Designing a nanobody against a YbjN domain-containing protein

The target is a bacterial YbjN domain-containing protein: MSVARDPTSLARIQGDVQPVTDDSLKATLDGMGYEPKKLSKGFLISIKRDSWTYYIQLVLSSDSSKLGFNSNLGAVESPEAVTAEQWKKLLVSNEDIDPSFFYFDESHKKLYLHRSLDNRSLSASFLRQQIDNFCANIKSTGDLWKFTK

The starting nanobody, numbered sequentially like the target: QVQLQESGGGLVQAGGSLRLSCAASGNTFSDYIFGWYRQAPGKERELVASINFSGSTDYADSVKGRFTISRDNAKNTVYLQMNSLKPEDTAVYYCAAALAWTYRDEEELFKRRGYWGQGTQVTVSS

Backbone model:
Amino acid sequence: MSVARDPTSLARIQGDVQPVTDDSLKATLDGMGYEPKKLSKGFLISIKRDSWTYYIQLVLSSDSSKLGFNSNLGAVESPEAVTAEQWKKLLVSNEDIDPSFFYFDESHKKLYLHRSLDNRSLSASFLRQQIDNFCANIKSTGDLWKFTK
Amino acid sequence: QVQLQESGGGLVQAGGSLRLSCAASGNTFSDYIFGWYRQAPGKERELVASINFSGSTDYADSVKGRFTISRDNAKNTVYLQMNSLKPEDTAVYYCAAALAWTYRDEEELFKRRGYWGQGTQVTVSS
């Protein structure tokens, strides 16, 4: 039955962009000039732009179906000292910055911005657009997380 | 949180070299970005060199080619190798640390979020 054919052969016939792997992701980021650093999971890039320095970890999910973006926005050593209004403003802003969202890593007391993309049709140009949009979300929300240290 | 202690300052003749060290105590050294600032009498502190957790460095124009910042995560120590020293390099040198996070370049990362050492004097005689 043709459904049982070699999956690689079907991908070559039907697709013009393959899912990224760690190797192809690194090569793509290198080609963009980002100089990725290998982490225990994924890669770290840094981008100096518009008086900002952005640190973005790019990591494939365990089944490689998603590509995640994480940016560490700082520590919150005393979460209880952050007001309810400050937390609410972050939560409210998530609607405006979709598909990015804030999350708090309670075990390490760090605030992050995160974005997750399906690992399909990830051309170099699309990935650059996603990175640019992610940086824009970090910049536009910067006043909301000034309480981090 | 991190505590920082500088060492290695002193008196040196122009053209000479010094190596400053910044010992960091506390957890998660590898998560910090480090910088060296200097402050001459009557002047504002200025960032001389920085190094992020990925090893990427940046330098003030006045020291490029002469100073090298480095870090040793195994020893929890940051270094500033200073070569070809000039009398205008005379200052108190401060080590600063901040968590390695996204930040606005226009705002000094270390000034807003930094932990600071006590400083070490470097004096360059002519």

Every structure and every gain, loss or tie described here is computed, not measured.

The starting nanobody has no reliably modelled position on the target, so Asp105 in its CDR3 loop has no known contacts. Is Asp105Pro good or bad for predicted binding? Neither. The position remains uncertain, leaving no contacts to interpret, and the starting design stays as the parent sequence.

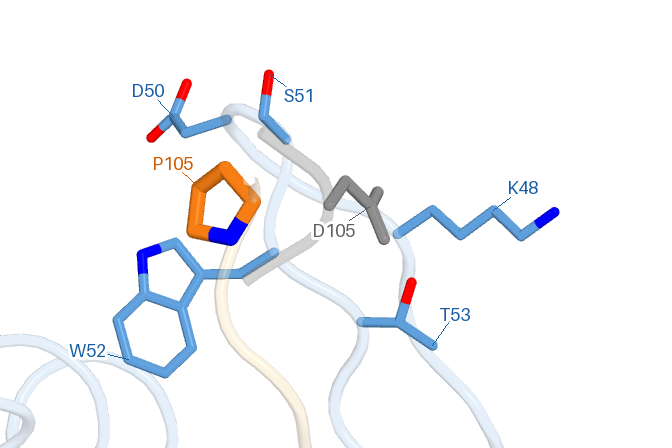
Asp105Pro near target Ser51, Trp52 and Thr53, with the old side chain gray, the new one orange and target residues blue. In every panel, a dashed line is a polar contact in that particular model; the discussion ignores those that don't recur across predictions.

Ala100 and Tyr115, also in CDR3, likewise have no known partners. Is Ala100Pro with Tyr115Arg predicted to enhance affinity, reduce it or leave it alone? To enhance it greatly, and both are kept. The nanobody now docks convincingly, with Pro100 against target Leu44 and Tyr55, while Arg115 finds no lasting partner. Proline may stiffen the loop and suit this hydrophobic patch, though the substitutions were not separated.

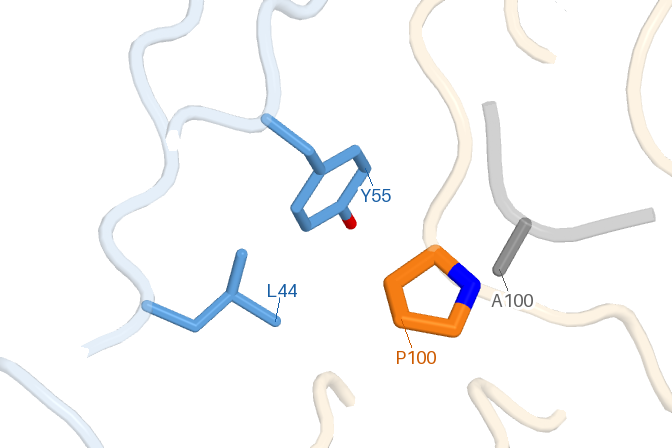
Ala100Pro beside target Leu44 and Tyr55.

Ser56 in CDR2 hydrogen-bonds to target Glu35. Thr102 in CDR3 rests against target Trp52, Tyr54 and Leu73 and hydrogen-bonds to Ser71 and the backbones of Tyr55 and Asn72. Does Ser56Phe with Thr102Val weaken predicted binding? Yes, severely, and the docking becomes uncertain again. Both remove a hydroxyl, but Phe56 also adds bulk, and we cannot tell which change matters.

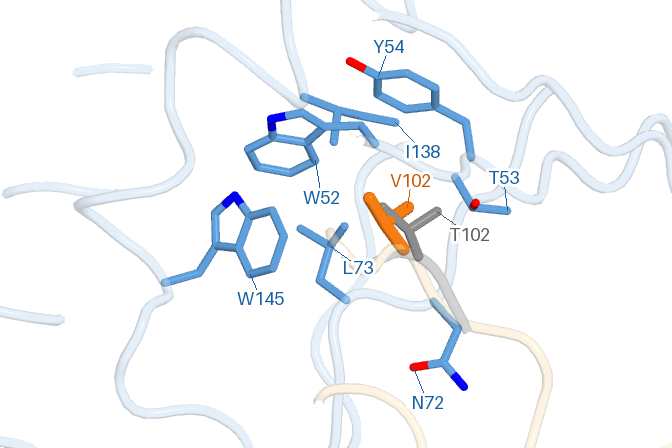
Thr102Val among target Trp52, Tyr54, Asn72 and Leu73.

Take the same threonine, with the same contacts. In which direction does Thr102Pro alone push predicted binding? Downward. Pro102 touches target Trp52, Leu73 and Ile138 but makes none of threonine's hydrogen bonds. Binder Trp101 shifts from target Ala75 and Lys110 to Leu73, and binder Arg104 loses its backbone bond to target Trp52. With these neighbours, the loop seems to accommodate proline poorly.

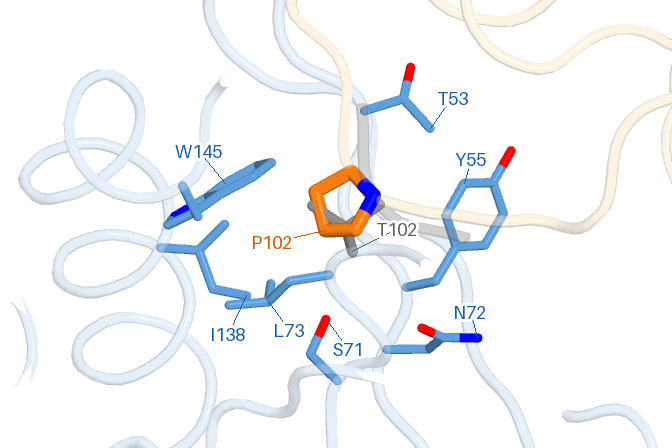
Thr102Pro near target Ser71, Asn72, Leu73 and Ile138.

Asp31 in CDR1 forms a salt bridge with target Lys37. Trp101 lies against target Asn72, Gly74, Ala75 and Lys110. Arg104 contacts target Ser51, Trp52 and Gly142 and pairs with Asp143, but sits near the like-charged Lys146. Is a design with Asp31Thr, Trp101Ile and Arg104Gly predicted to bind more tightly than the parent sequence? Yes, and all three carry forward. Ile101 fits against target Asn72, Leu73 and Gly74, while Thr31 only grazes Leu39, and Gly104 only Ser51 and Trp52. Binder Phe53 gains target Ser46. Better fit or relief from repulsion may outweigh the lost salt bridges, but the credit cannot be divided.

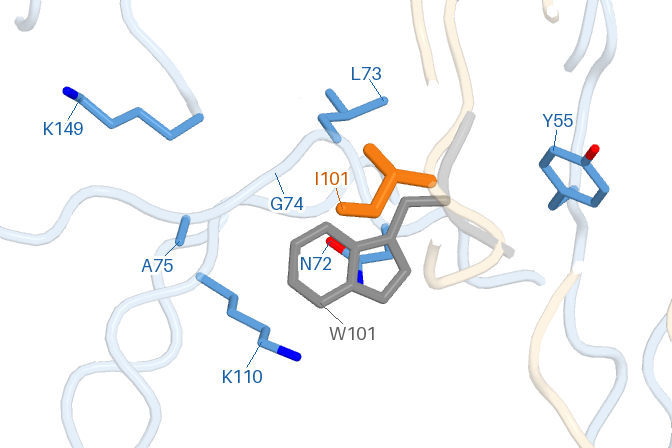
Trp101Ile beside target Asn72, Leu73, Gly74 and Lys110.

In this parent sequence, Thr102 keeps its hydrogen bonds and touches target Trp52 and Tyr54. Is Thr102Pro now good or bad for predicted binding? Good, and it is retained. Pro102 nestles among target Trp52, Tyr54, Leu73 and Ile138, although binder Pro100 leaves target Leu44. Perhaps the smaller neighbours at 101 and 104 let the ring settle into this hydrophobic pocket. The same substitution can have opposite effects in different backgrounds.

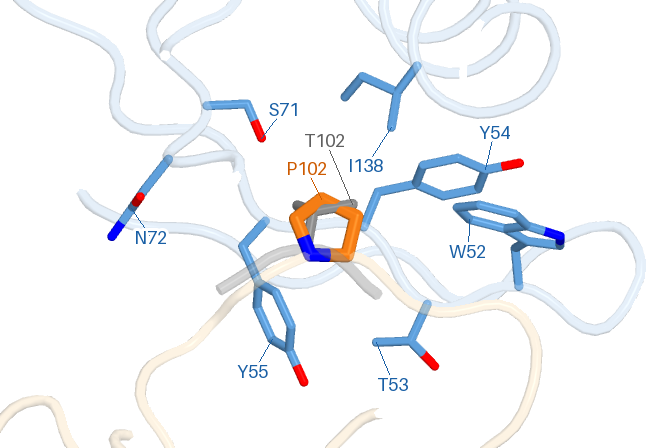
Thr102Pro among target Trp52, Tyr54 and Ile138.

Further along CDR3, Tyr103 pairs backbones with target Thr53 and leans on Thr53 and Tyr55. Arg113 hydrogen-bonds to target Thr148 and touches Lys149. How would you classify the predicted effect of Tyr103Lys with Arg113Lys on affinity? As neutral, so the parent sequence stands. Lys103 turns to target Trp145 and Thr148, Lys113 keeps arginine's partners, and binder Gly104 takes over the backbone bond to Thr53. The exchanged contacts apparently balance out.

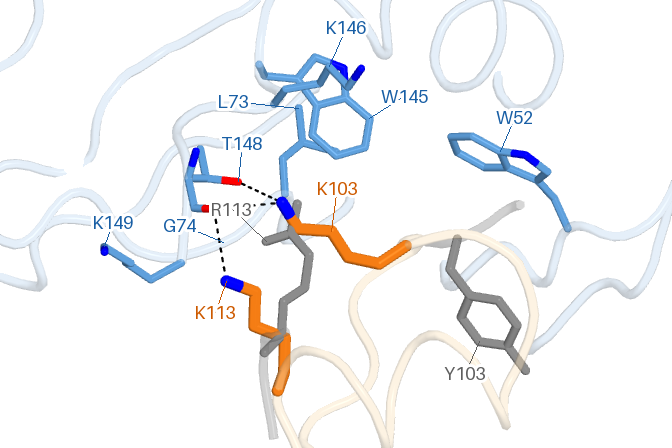
Tyr103Lys and Arg113Lys near target Trp145, Thr148 and Lys149.

Gly104 just brushes target Ser51 and Trp52. Does Gly104Pro weaken predicted binding? Yes, and it is dropped, even though Pro104 presses against target Trp52. The contacts do not explain the loss; proline may restrict the backbone where it needs freedom.

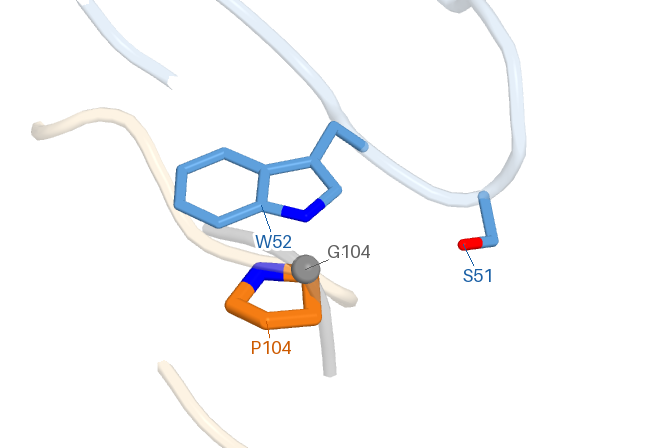
Gly104Pro beside target Ser51 and Trp52.

Leu99 in CDR3 makes only glancing contact with target Asn72 and Lys110, and Arg115 has no regular partner. Which way do Leu99Glu and the reversion Arg115Tyr push predicted binding? Upward, giving a new parent sequence. Glu99 hydrogen-bonds to target Asn72 and forms a salt bridge with Lys110, while Tyr115 stays unengaged. A carboxylate matching this polar, positive spot is the likely reason, though it was not tested alone.

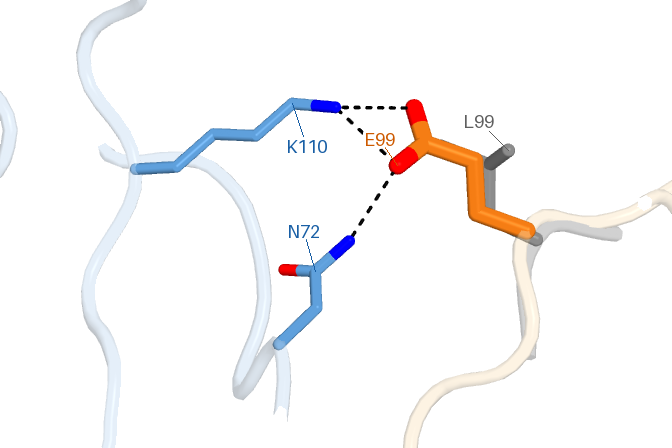
Leu99Glu beside target Asn72 and Lys110.

Pro100 rests on target Tyr55, while Leu109, also in CDR3, has no persistent contact. Is a design with Pro100Tyr and Leu109Pro predicted to bind more tightly than the parent sequence? No, far more weakly. Tyr100 reaches target Leu44 as well as Tyr55, but binder Thr31 loses Leu44, and binder Tyr103 and Arg112 lose hydrogen bonds to target Thr53 and Lys146. Either substitution could have distorted the loop.

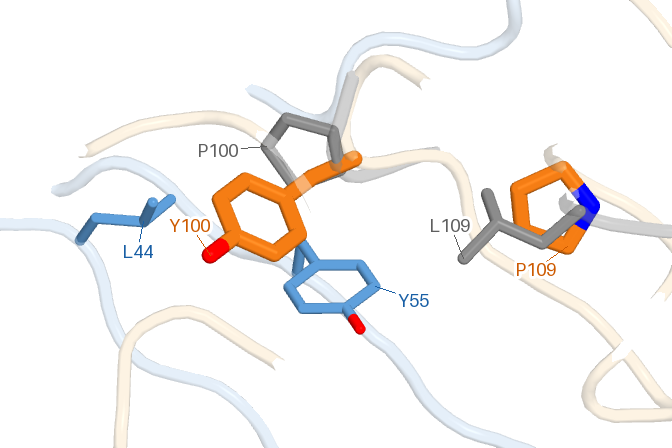
Pro100Tyr and Leu109Pro, with target Leu44 and Tyr55.

Start again from Pro100 on target Tyr55. Is Pro100Leu good or bad for predicted binding? Very bad. Leu100 still touches Tyr55, but binder Thr31, Ile33 and Ile101 come away from target Leu44, Tyr55 and Asn72, respectively. Hydrophobicity seems insufficient; proline's shape probably helps position the surrounding residues.

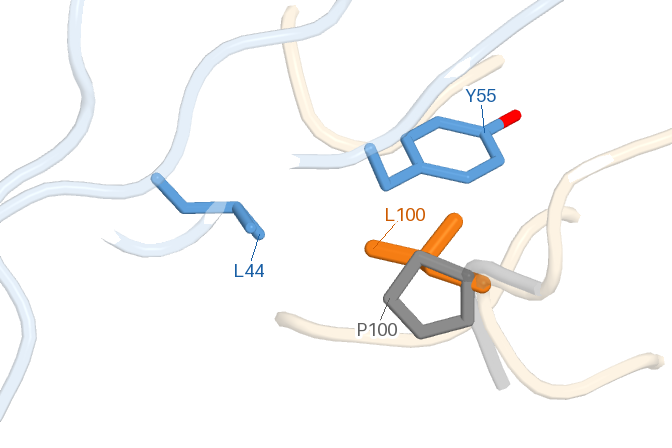
Pro100Leu beside target Leu44 and Tyr55.

Ile101 lies along target Asn72, Leu73 and Gly74. Is Ile101Trp predicted to be affinity-enhancing, affinity-reducing or neutral? Strongly affinity-reducing. Trp101 keeps those partners, hydrogen-bonds to Asn72 and reaches target Lys149, so lost contacts are not the explanation. The bulky ring may sit badly next to binder Pro102, which would fit proline's earlier setback beside tryptophan.

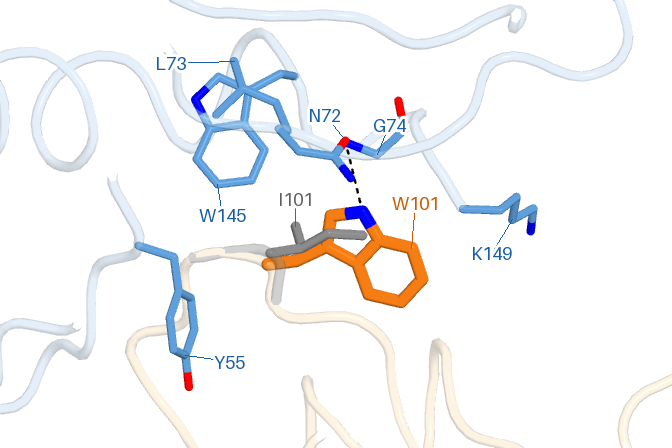
Ile101Trp near target Asn72, Leu73, Gly74 and Lys149.

Return to Pro100, still seated on target Tyr55. Does Pro100Gly weaken predicted binding? Yes, greatly. Gly100 only skims target Tyr55 and Asn72, and binder Ile101 loses Asn72. With both larger and smaller residues faring poorly, proline's compact, rigid ring looks like the feature that matters.

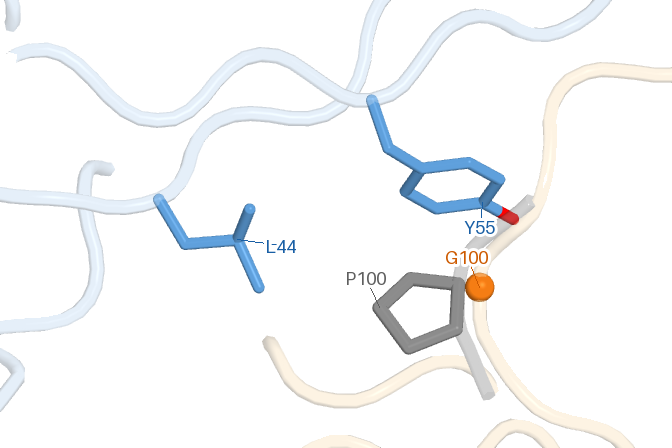
Pro100Gly beside target Leu44 and Tyr55.

Glu99 engages target Asn72 and Lys110, while Tyr103 hydrogen-bonds to target Thr53 and lies against Thr53 and Tyr55. In which direction do Glu99Asp and Tyr103Ile push predicted binding? Sharply downward. Asp99 keeps both interactions, but Ile103 retains only the backbone bond to Thr53, and binder Arg112 loses target Lys146. Isoleucine may fail to replace tyrosine's contacts, whereas lysine found others. The shorter acid could also be pulling the loop out of place.

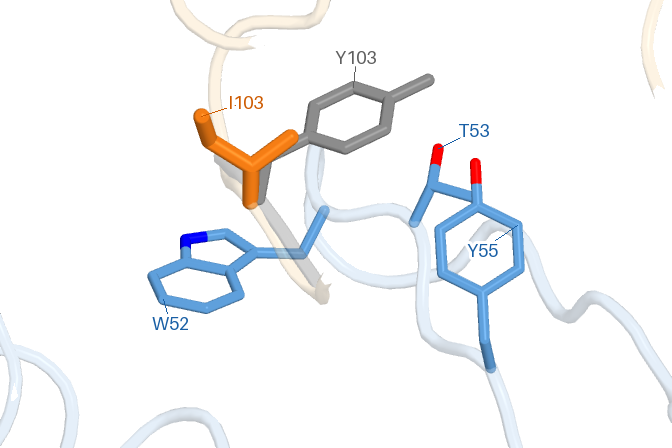
Tyr103Ile beside target Trp52, Thr53 and Tyr55.

Phe53 in CDR2 covers target Lys37, Leu44, Ile45, Ser46 and Tyr55, and Pro100 shares Tyr55. Is a design with Phe53Leu and Pro100Gly predicted to bind more tightly than the parent sequence? No, more weakly. Leu53 keeps target Leu44 and Tyr55 and bonds to Lys37 through its backbone, while Gly100 again makes little contact. The loss is milder than with Pro100Gly alone, so leucine may partly compensate, perhaps through rearrangements that bring binder Asn52 to target Tyr55 and binder Tyr115 to target Glu77.

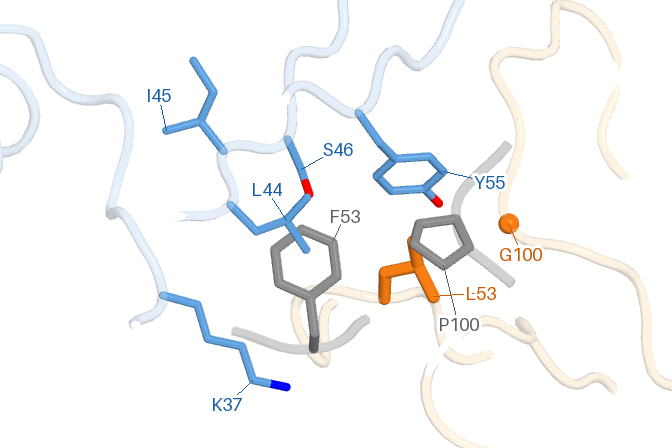
Phe53Leu and Pro100Gly near target Lys37, Leu44, Ser46 and Tyr55.

The best design overall carries Asp31Thr, Leu99Glu, Ala100Pro, Trp101Ile, Thr102Pro and Arg104Gly. It has a confidently modelled interface and is predicted to bind far better than the start: QVQLQESGGGLVQAGGSLRLSCAASGNTFSTYIFGWYRQAPGKERELVASINFSGSTDYADSVKGRFTISRDNAKNTVYLQMNSLKPEDTAVYYCAAAEPIPYGDEEELFKRRGYWGQGTQVTVSS

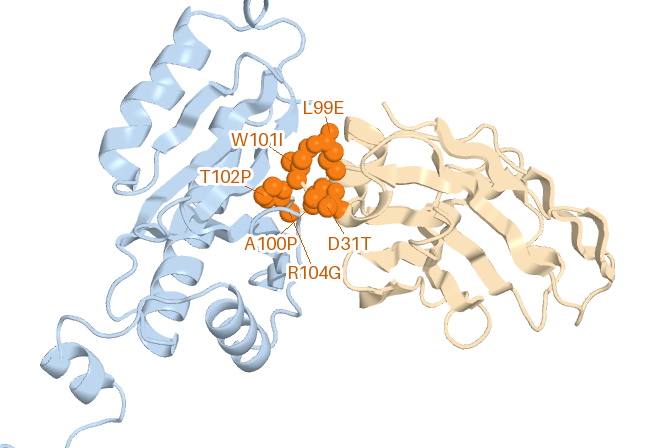
The whole final complex, with the target pale blue, the binder pale orange and side chains that differ from the start as orange spheres.

So what does this target want? The predictions favor a precisely shaped CDR3 laid against its strands: an acid at 99 facing target Asn72 and Lys110, proline at 100 on Tyr55, a compact hydrophobic residue at 101 along Asn72 to Gly74, and proline at 102 among Trp52, Tyr54, Leu73 and Ile138. Binder Tyr103 pairs with target Thr53, though lysine there was tolerated alongside Arg113Lys. Around this core, binder Thr31, Ile33 and Phe53 cover the target's Leu44 and Tyr55 patch, while binder Arg112 and Arg113 donate hydrogen bonds to the target loop around Thr148.

The predictions argue against replacing Pro100, placing tryptophan at 101 beside Pro102, or exchanging Gly104 for proline. They favor residues that fit together in the loop over those that simply touch more of the target.